# Reading a nanobody interface with tRNA-intron lyase

The target was tRNA-intron lyase from Tubulinosematidae, possibly a single domain of it, and the binder was a 113-residue nanobody. All structures and binding outcomes here came from computation, not measurement.

Target sequence: MDDELIKYKLNRVREYFEKRLFIVKDGLKYGCDFILYTDDPSKVHSKYAVLVDRGQNLLNIMAVQRVINTVRKVLIFVYFFNEEIIITKIERFNL

Starting design: DVQLQASGGGSVQAGGSLRLSCVASQNIFIRSSMGWYRQVPGSQRERVALIFIFLSSAAGSVEGRFTISRDNAKNSIYLQMNNLKPEDSAVYYCRALDNNDYWGQGTQVTVSS

A model of the two together, with the target as the first chain:
């Protein structure tokens, strides 16, 4: 995926959550794009990590999910369909 | 035009429970951020809980005691308030935000020692 396209999508997703009253922080240390807070980080713990679709294979997404689950967060996967942002929850993988 | 109606307030002794409800006049909850706020006279409103789709959280001061939930079929959100303390006494307001910012009328919660 083109670096400029990824930057555009990340900005769109950041704005999406900020308009909905979330505080959006960098998620790099968790292997994800963002960490979401529902209030000032000094007042609440982050519960959600966001990974924006860029064509990752399933094994990479599963690896991120395991890391995020270990730190008691929920992984949110975000993709675009017809210019519309779609968000989904990535649950614990049970086979 | 959308109207929000909050209810379920009342008086309760410390350690008690209350469940607040907020009903919207139209189906706006699918894409709205919804929340509960509270205000004590002379202070600014403070956020108590936020919910958007399946993402939800409560403020740190009430974490573990208050839970926000929603029922899209009933156009409603709820605030389950457990182990209430006197400092939880306030007027509680619900809010819905999409392209417009809607606030309900308040419902009074009074917790006595």
């Amino acid at each position: 995926m083109d670096d400029e396209l990824i930057k555009y999508k990340l900005n769109r997703v950041r704005e999406y959550f900020e308009k909905r009253l979330f505080i959006v922080k960098d998620g790099l240390k968790y292997g994800c794009d963002f960490i979401l807070y529902t209030d000032d980080p000094s007042k609440v713990h982050s519960k959600y990590a966001v990974l924006v679709d860029r064509g990752q294979n399933l094994l990479n997404i599963m690896a991120v999910q395991r890391v995020i689950n270990t730190v008691r967060k929920v992984l949110i996967f975000v993709y675009f369909f017809n210019e519309e942002i779609i968000i989904t929850k990535i649950e614990r993988f049970n086979l | 035009d959308v109207q929000l109606q909050a209810s379920g307030g009342g008086s309760v002794q410390a350690g008690g429970s209350l469940r607040l409800s907020c009903v919207a006049s139209q189906n706006i909850f699918i894409r709205s951020s919804m929340g509960w706020y509270r205000q004590v006279p002379g202070s600014q409103r403070e956020r108590v809980a936020l919910i958007f789709i399946f993402l939800s959280s409560a403020a740190g001061s009430v974490e573990g005691r208050f839970t926000i939930s929603r029922d899209n079929a009933k156009n409603s959100i709820y605030l389950q308030m457990n182990n209430l303390k006197p400092e939880d006494s306030a007027v509680y307001y619900c809010r819905a935000l999409d392209n417009n910012d809607y606030w309900g009328q308040g419902t009074q919660v009074t917790v006595s020692s």

Residues are numbered sequentially along each chain, without an antibody numbering scheme. The binder's CDR2 supplied much of the starting interface. Leu50 and Phe52 lay against the target's Tyr16, Arg20, Leu21, Phe22 and Thr38, while Phe54 and Leu55 reached strand residues including Tyr48, Ile76 and Ile87. The binder's Ser33, Arg47, Ser56, Ser57 and Gly60 added hydrogen bonds, and its Leu97 rested on target Leu21.

Every swap was in the binder. Each design was built on and compared with the best so far, called the template.

## 1. Ser33Gln + Leu50Thr + Phe52Asp

Relative to the starting template, Ser33Gln + Leu50Thr + Phe52Asp was predicted to disfavor complex formation. Ser33 had hydrogen-bonded to the backbone of target Arg20, and Leu50 and Phe52 had both covered target Phe22. The variant could not be placed reliably. Polar side chains may have suited this greasy patch poorly, though no swap was isolated.

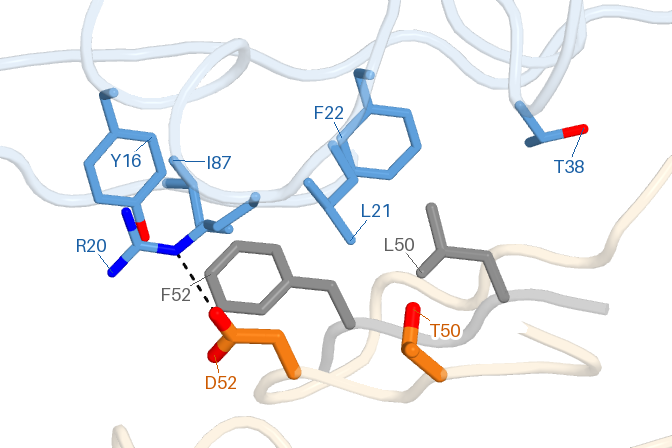
Phe52Asp and Leu50Thr near target Tyr16, Arg20, Leu21, Phe22 and Thr38, with old side chains gray, new ones orange and target residues blue. Only one of the repeated predictions is pictured each time, with dashes for its possible hydrogen bonds; the text follows the consensus of the predictions, so the two can differ.

## 2. Arg31Met + Phe54Gln + Ser56Arg

For Arg31Met + Phe54Gln + Ser56Arg, the computed verdict was greatly weakened binding. Arg31 had only grazed the target, but Phe54 had lain across target Ile76, Ile87, Thr88 and Lys89, and Ser56's backbone had bonded to target Tyr48. No dependable pose emerged. Losing the aromatic ring and adding a bulky charge were both plausible causes.

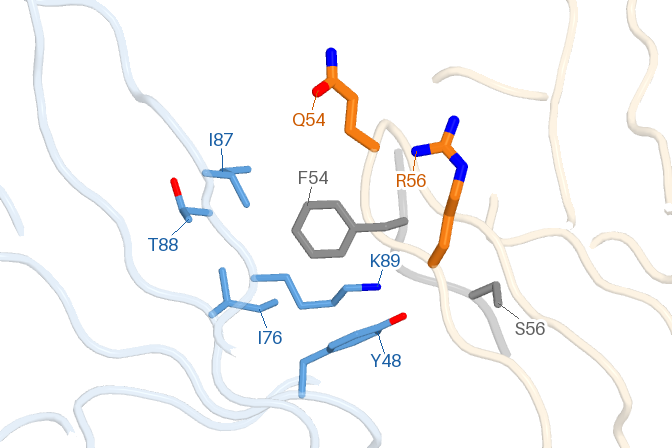
Phe54Gln and Ser56Arg beside target Tyr48, Ile76, Ile87, Thr88 and Lys89.

## 3. Ser33Thr

Ser33Thr was a favorable swap in the prediction. This CDR1 residue kept both its backbone-directed hydrogen bond and its packing with target Arg20, while binder Leu50 lost touch with target Phe22. Threonine retains the hydroxyl and adds a methyl that might steady it, but the contacts showed no clear source for the gain. This design became the template.

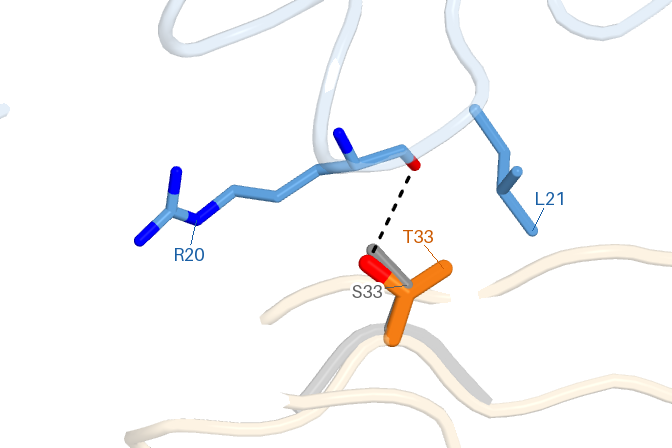
Ser33Thr beside target Arg20 and Leu21.

## 4. Phe52Leu

Phe52Leu hurt modelled binding. Leucine still met target Arg20 and Phe22 but exchanged Tyr16 for Phe17, and the backbone of binder Phe54 lost a hydrogen bond it had made to target Tyr48 in the template. Hydrophobicity alone seemed insufficient here, as a flat ring probably fitted this helical surface better.

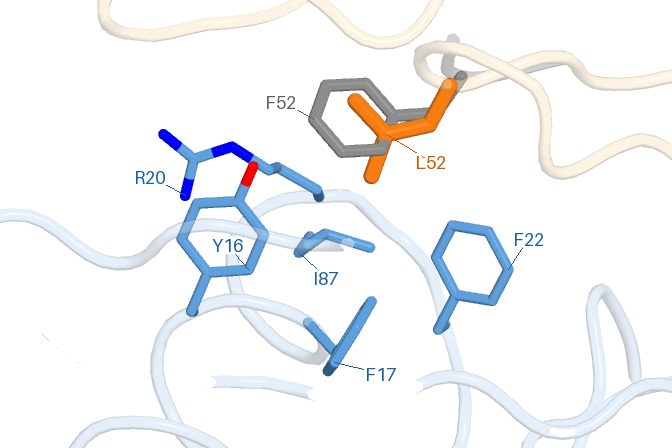
Phe52Leu among target Tyr16, Phe17, Arg20, Phe22 and Ile87.

## 5. Arg95Ser

Against this target, Arg95Ser made for a worse predicted binder. Arg95, in CDR3, had only brushed target Leu21, and serine made no lasting contact. Yet binder Thr33 stopped packing on target Arg20, Arg47 lost its bond to target Leu21, and Leu50 left target Thr38. The arginine may have supported the surrounding interface indirectly.

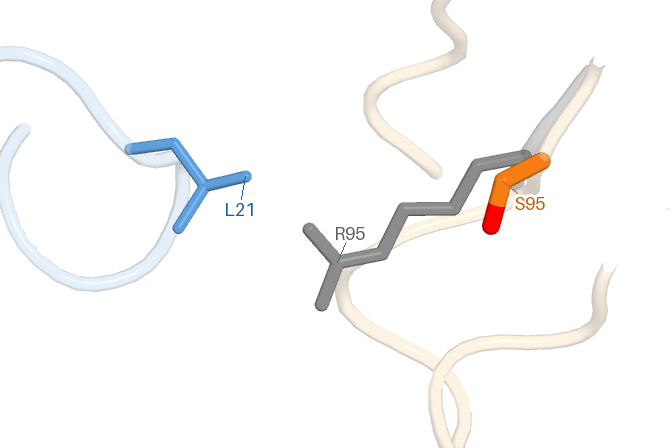
Arg95Ser near target Leu21.

## 6. Ala58Ser

Ala58Ser seemed to leave predicted complex formation about the same. Both small CDR2 side chains merely skimmed target Val44, so the hydroxyl apparently had little to do. Binder Thr33 and Arg47 gained packing on target Leu21 and Asp39 respectively, without clear benefit, and the template stayed.

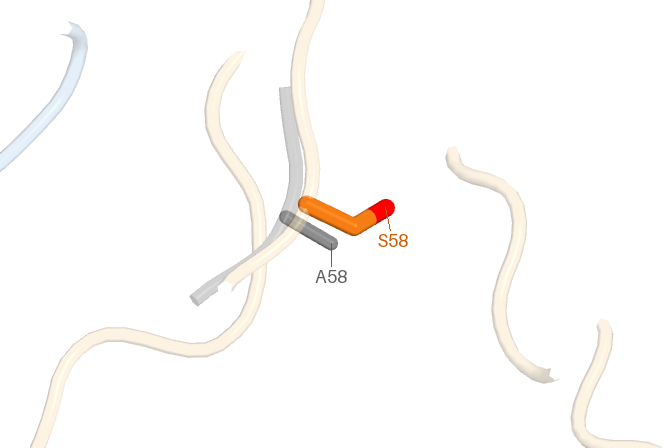
Ala58Ser, with no target residue near enough to draw.

## 7. Thr33Met

With Thr33Met, modelled binding fell far below the template's. Threonine's bond to the backbone of target Arg20 gave way to no trustworthy pose at all. Methionine is longer and has no hydroxyl, which suggested that this site needed a compact hydrogen-bonding side chain.

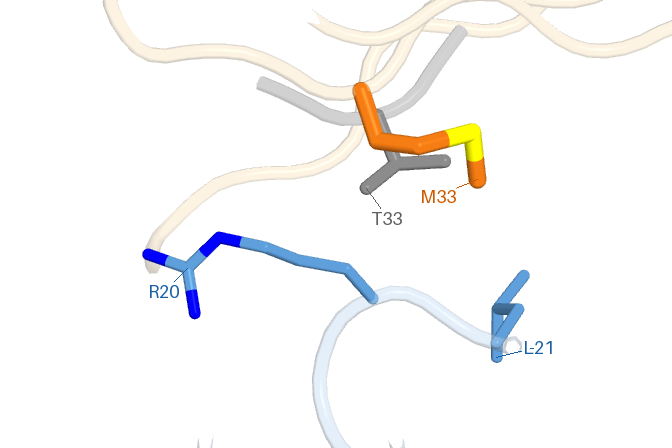
Thr33Met beside target Arg20 and Leu21.

## 8. Leu50Arg + Ser56Arg + Ser57Ile

Leu50Arg + Ser56Arg + Ser57Ile was computed to be strongly unfavorable. Leu50 had rested on target Leu21 and Thr38, while Ser56 and Ser57 had bonded to target Tyr48 and Thr38. The variant's placement was uncertain. Three larger side chains may have crowded CDR2, and two brought positive charge toward a surface already bearing Arg20 and Lys47.

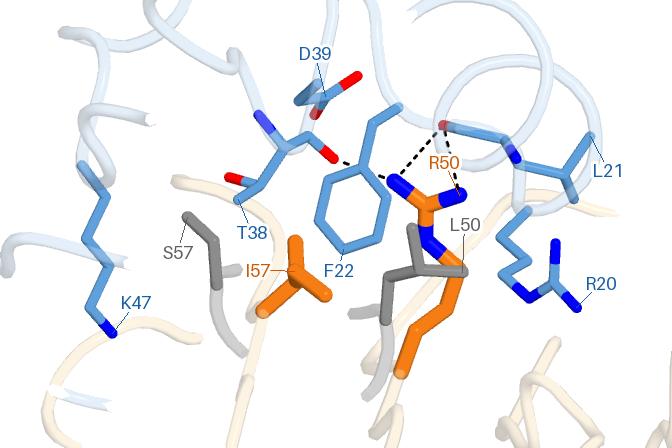
Ser57Ile and Leu50Arg near target Arg20, Leu21, Phe22, Thr38, Asp39 and Lys47.

## 9. Phe54His + Ser56Leu + Ser57Asn

Phe54His + Ser56Leu + Ser57Asn hurt predicted binding. Histidine kept only target Lys89, giving up both isoleucines, Thr88 and the bond to Tyr48. Leu56 preserved its own backbone bond to Tyr48, and Asn57 bonded to the backbone of target Leu21 instead of to Thr38. Binder residues 58 and 60 gained backbone bonds, but Thr33 let go of target Arg20. The new polar contacts apparently did not repay these losses.

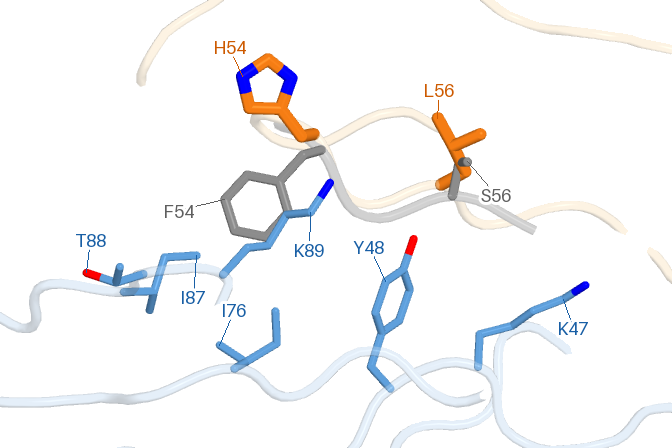
Phe54His and Ser56Leu beside target Lys47, Tyr48, Ile76, Ile87, Thr88 and Lys89.

## 10. Leu55Val + Ser56Tyr + Arg95Lys

Leu55Val + Ser56Tyr + Arg95Lys made for a much poorer binder in the model. Leu55 had nestled among target Phe17, Phe22, Tyr48 and Ile76, and the variant found no convincing pose. Valine might have been too short for that pocket, but the bulky tyrosine or the loss of Arg95 could also have contributed.

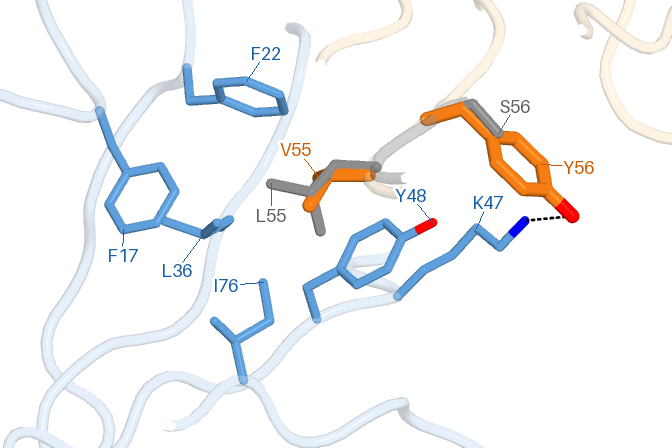
Leu55Val and Ser56Tyr near target Phe17, Phe22, Leu36, Lys47, Tyr48 and Ile76.

## 11. Ser57Gly

Relative to the template, Ser57Gly was predicted to favor complex formation strongly. Serine had bonded to and packed against target Thr38, whereas glycine only grazed Thr38 and Lys47. Binder Leu50 shifted from target Thr38 to Phe22, and Gly60 switched its backbone bond from target Lys43 to Asp39. Glycine's small size and backbone freedom may have let CDR2 settle better, outweighing the lost hydrogen bond. This became the template.

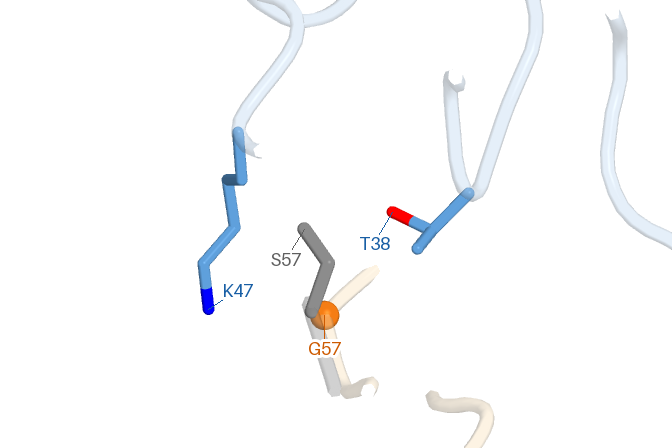
Ser57Gly beside target Thr38 and Lys47.

## 12. Ile53Gly + Ala58Gln + Asn99Gly

For Ile53Gly + Ala58Gln + Asn99Gly, the computed call was improved binding. Position 53 gave up its packing on target Ile87, position 58 remained marginal, and position 99 still had no steady partner. Elsewhere, binder Thr33, Arg47 and Leu50 gained packing on target Leu21, Asp39 and Thr38 respectively, while Gly60 lost its bond to Asp39. The benefit looked indirect and could not be assigned to one swap. All three were carried forward.

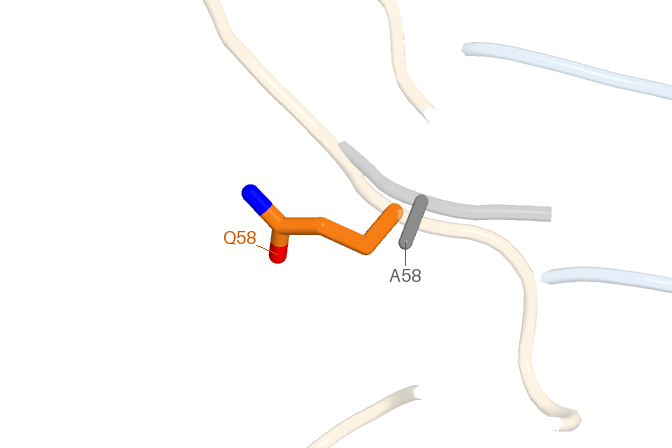
Ala58Gln, with no target residue within drawing range.

## 13. Leu55Gly + Ser56Arg + Gln58Gly

Leu55Gly + Ser56Arg + Gln58Gly was highly unfavorable in the prediction. The swaps removed the leucine from its aromatic pocket, put arginine where Ser56's backbone had bonded to target Lys47 and Tyr48, and trimmed the peripheral Gln58. No reliable pose resulted, perhaps because of the emptied pocket or the added charge.

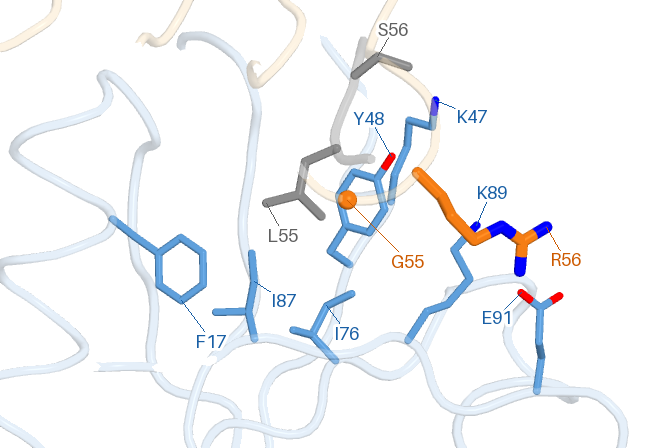
Leu55Gly and Ser56Arg, overlaid on the template's pose, near target Phe17, Lys47, Tyr48, Ile76 and Ile87.

## 14. Thr33Glu + Arg95Pro + Leu97Ile

Thr33Glu + Arg95Pro + Leu97Ile badly hurt modelled binding. Glu33 formed a salt bridge with target Arg20 in place of threonine's hydrogen bond and packing. Positions 33, 95 and 97 all lost target Leu21, and binder Ser56 lost its bond to target Lys47. Proline may also have distorted the base of CDR3. An attractive charge pair did not rescue the combination.

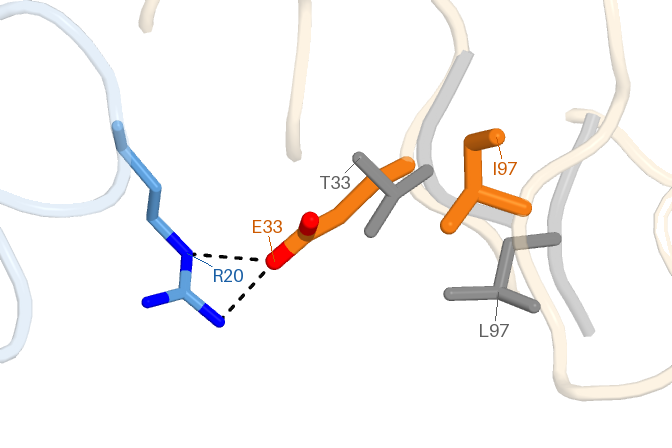
Thr33Glu and Leu97Ile with target Arg20, the old binder overlaid on the new pose.

## 15. Leu97Val

Leu97Val made for an essentially unchanged predicted binder. Valine packed on target Leu21 as leucine had, so a shorter hydrophobic side chain seemed adequate at this CDR3 position. The template kept its leucine.

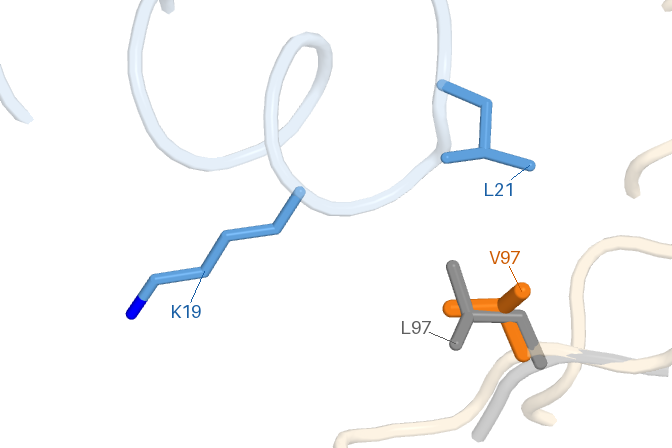
Leu97Val near target Lys19 and Leu21.

## 16. Phe54Lys + Leu55Phe + Ala59Lys

Phe54Lys + Leu55Phe + Ala59Lys was predicted to disfavor complex formation sharply. Phe55 kept leucine's partners and added target Ile87, but Lys54 touched only target Lys89, and Lys59 stayed at the fringe by target Lys43 and Val44. Lost hydrophobic cover and repulsion between lysines were likely explanations, though the swaps were not separated.

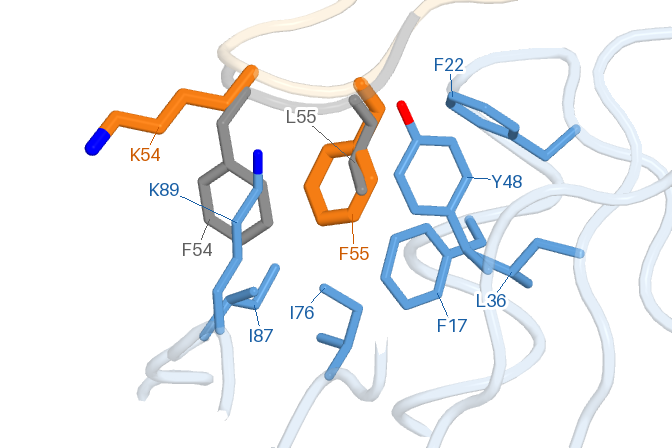
Leu55Phe and Phe54Lys among target Phe17, Phe22, Tyr48, Ile76, Ile87 and Lys89.

## 17. Asp98Leu

With Asp98Leu, computed binding stayed about level with the template's. Neither side chain engaged the target steadily, which probably explained why trading charge for grease mattered so little. The swap was not kept.

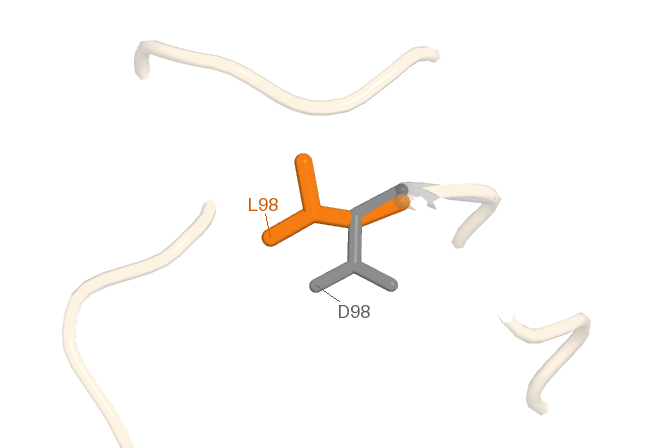
Asp98Leu, with no target residue close enough to show.

## What the predictions favored

Design 12 was the best overall, carrying Ser33Thr + Ile53Gly + Ser57Gly + Ala58Gln + Asn99Gly. Its interface was modelled with confidence, and its predicted binding far exceeded the starting design's.

Final design: DVQLQASGGGSVQAGGSLRLSCVASQNIFIRSTMGWYRQVPGSQRERVALIFGFLSGQAGSVEGRFTISRDNAKNSIYLQMNNLKPEDSAVYYCRALDGNDYWGQGTQVTVSS

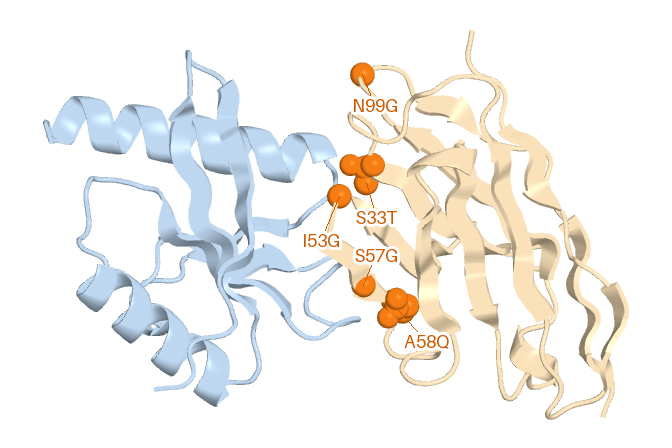
The final complex, with the target pale blue, the binder pale orange and side chains differing from the start as orange spheres.

The predictions favored a hydrophobic CDR2 core: Leu50 over target Leu21, Phe22 and Thr38, an aromatic Phe52 against target Tyr16 and Arg20, Phe54 across the target's strand isoleucines, and Leu55 in the pocket by target Phe17 and Tyr48. Of these, only position 52 was tested alone.

Around that core, they favored threonine at 33 to bond the backbone of target Arg20, glycine at 57, and a retained Arg95. Hydrogen bonds from binder Arg47, Ser56 and Gly60 completed the interface. Leucine or valine served at 97, and positions 58 and 98 tolerated the single swaps tried.

The predictions argued against long side chains at 33 and, from combined swaps only, against polar or charged replacements in the core, shrinking Leu55, and bulk at 56.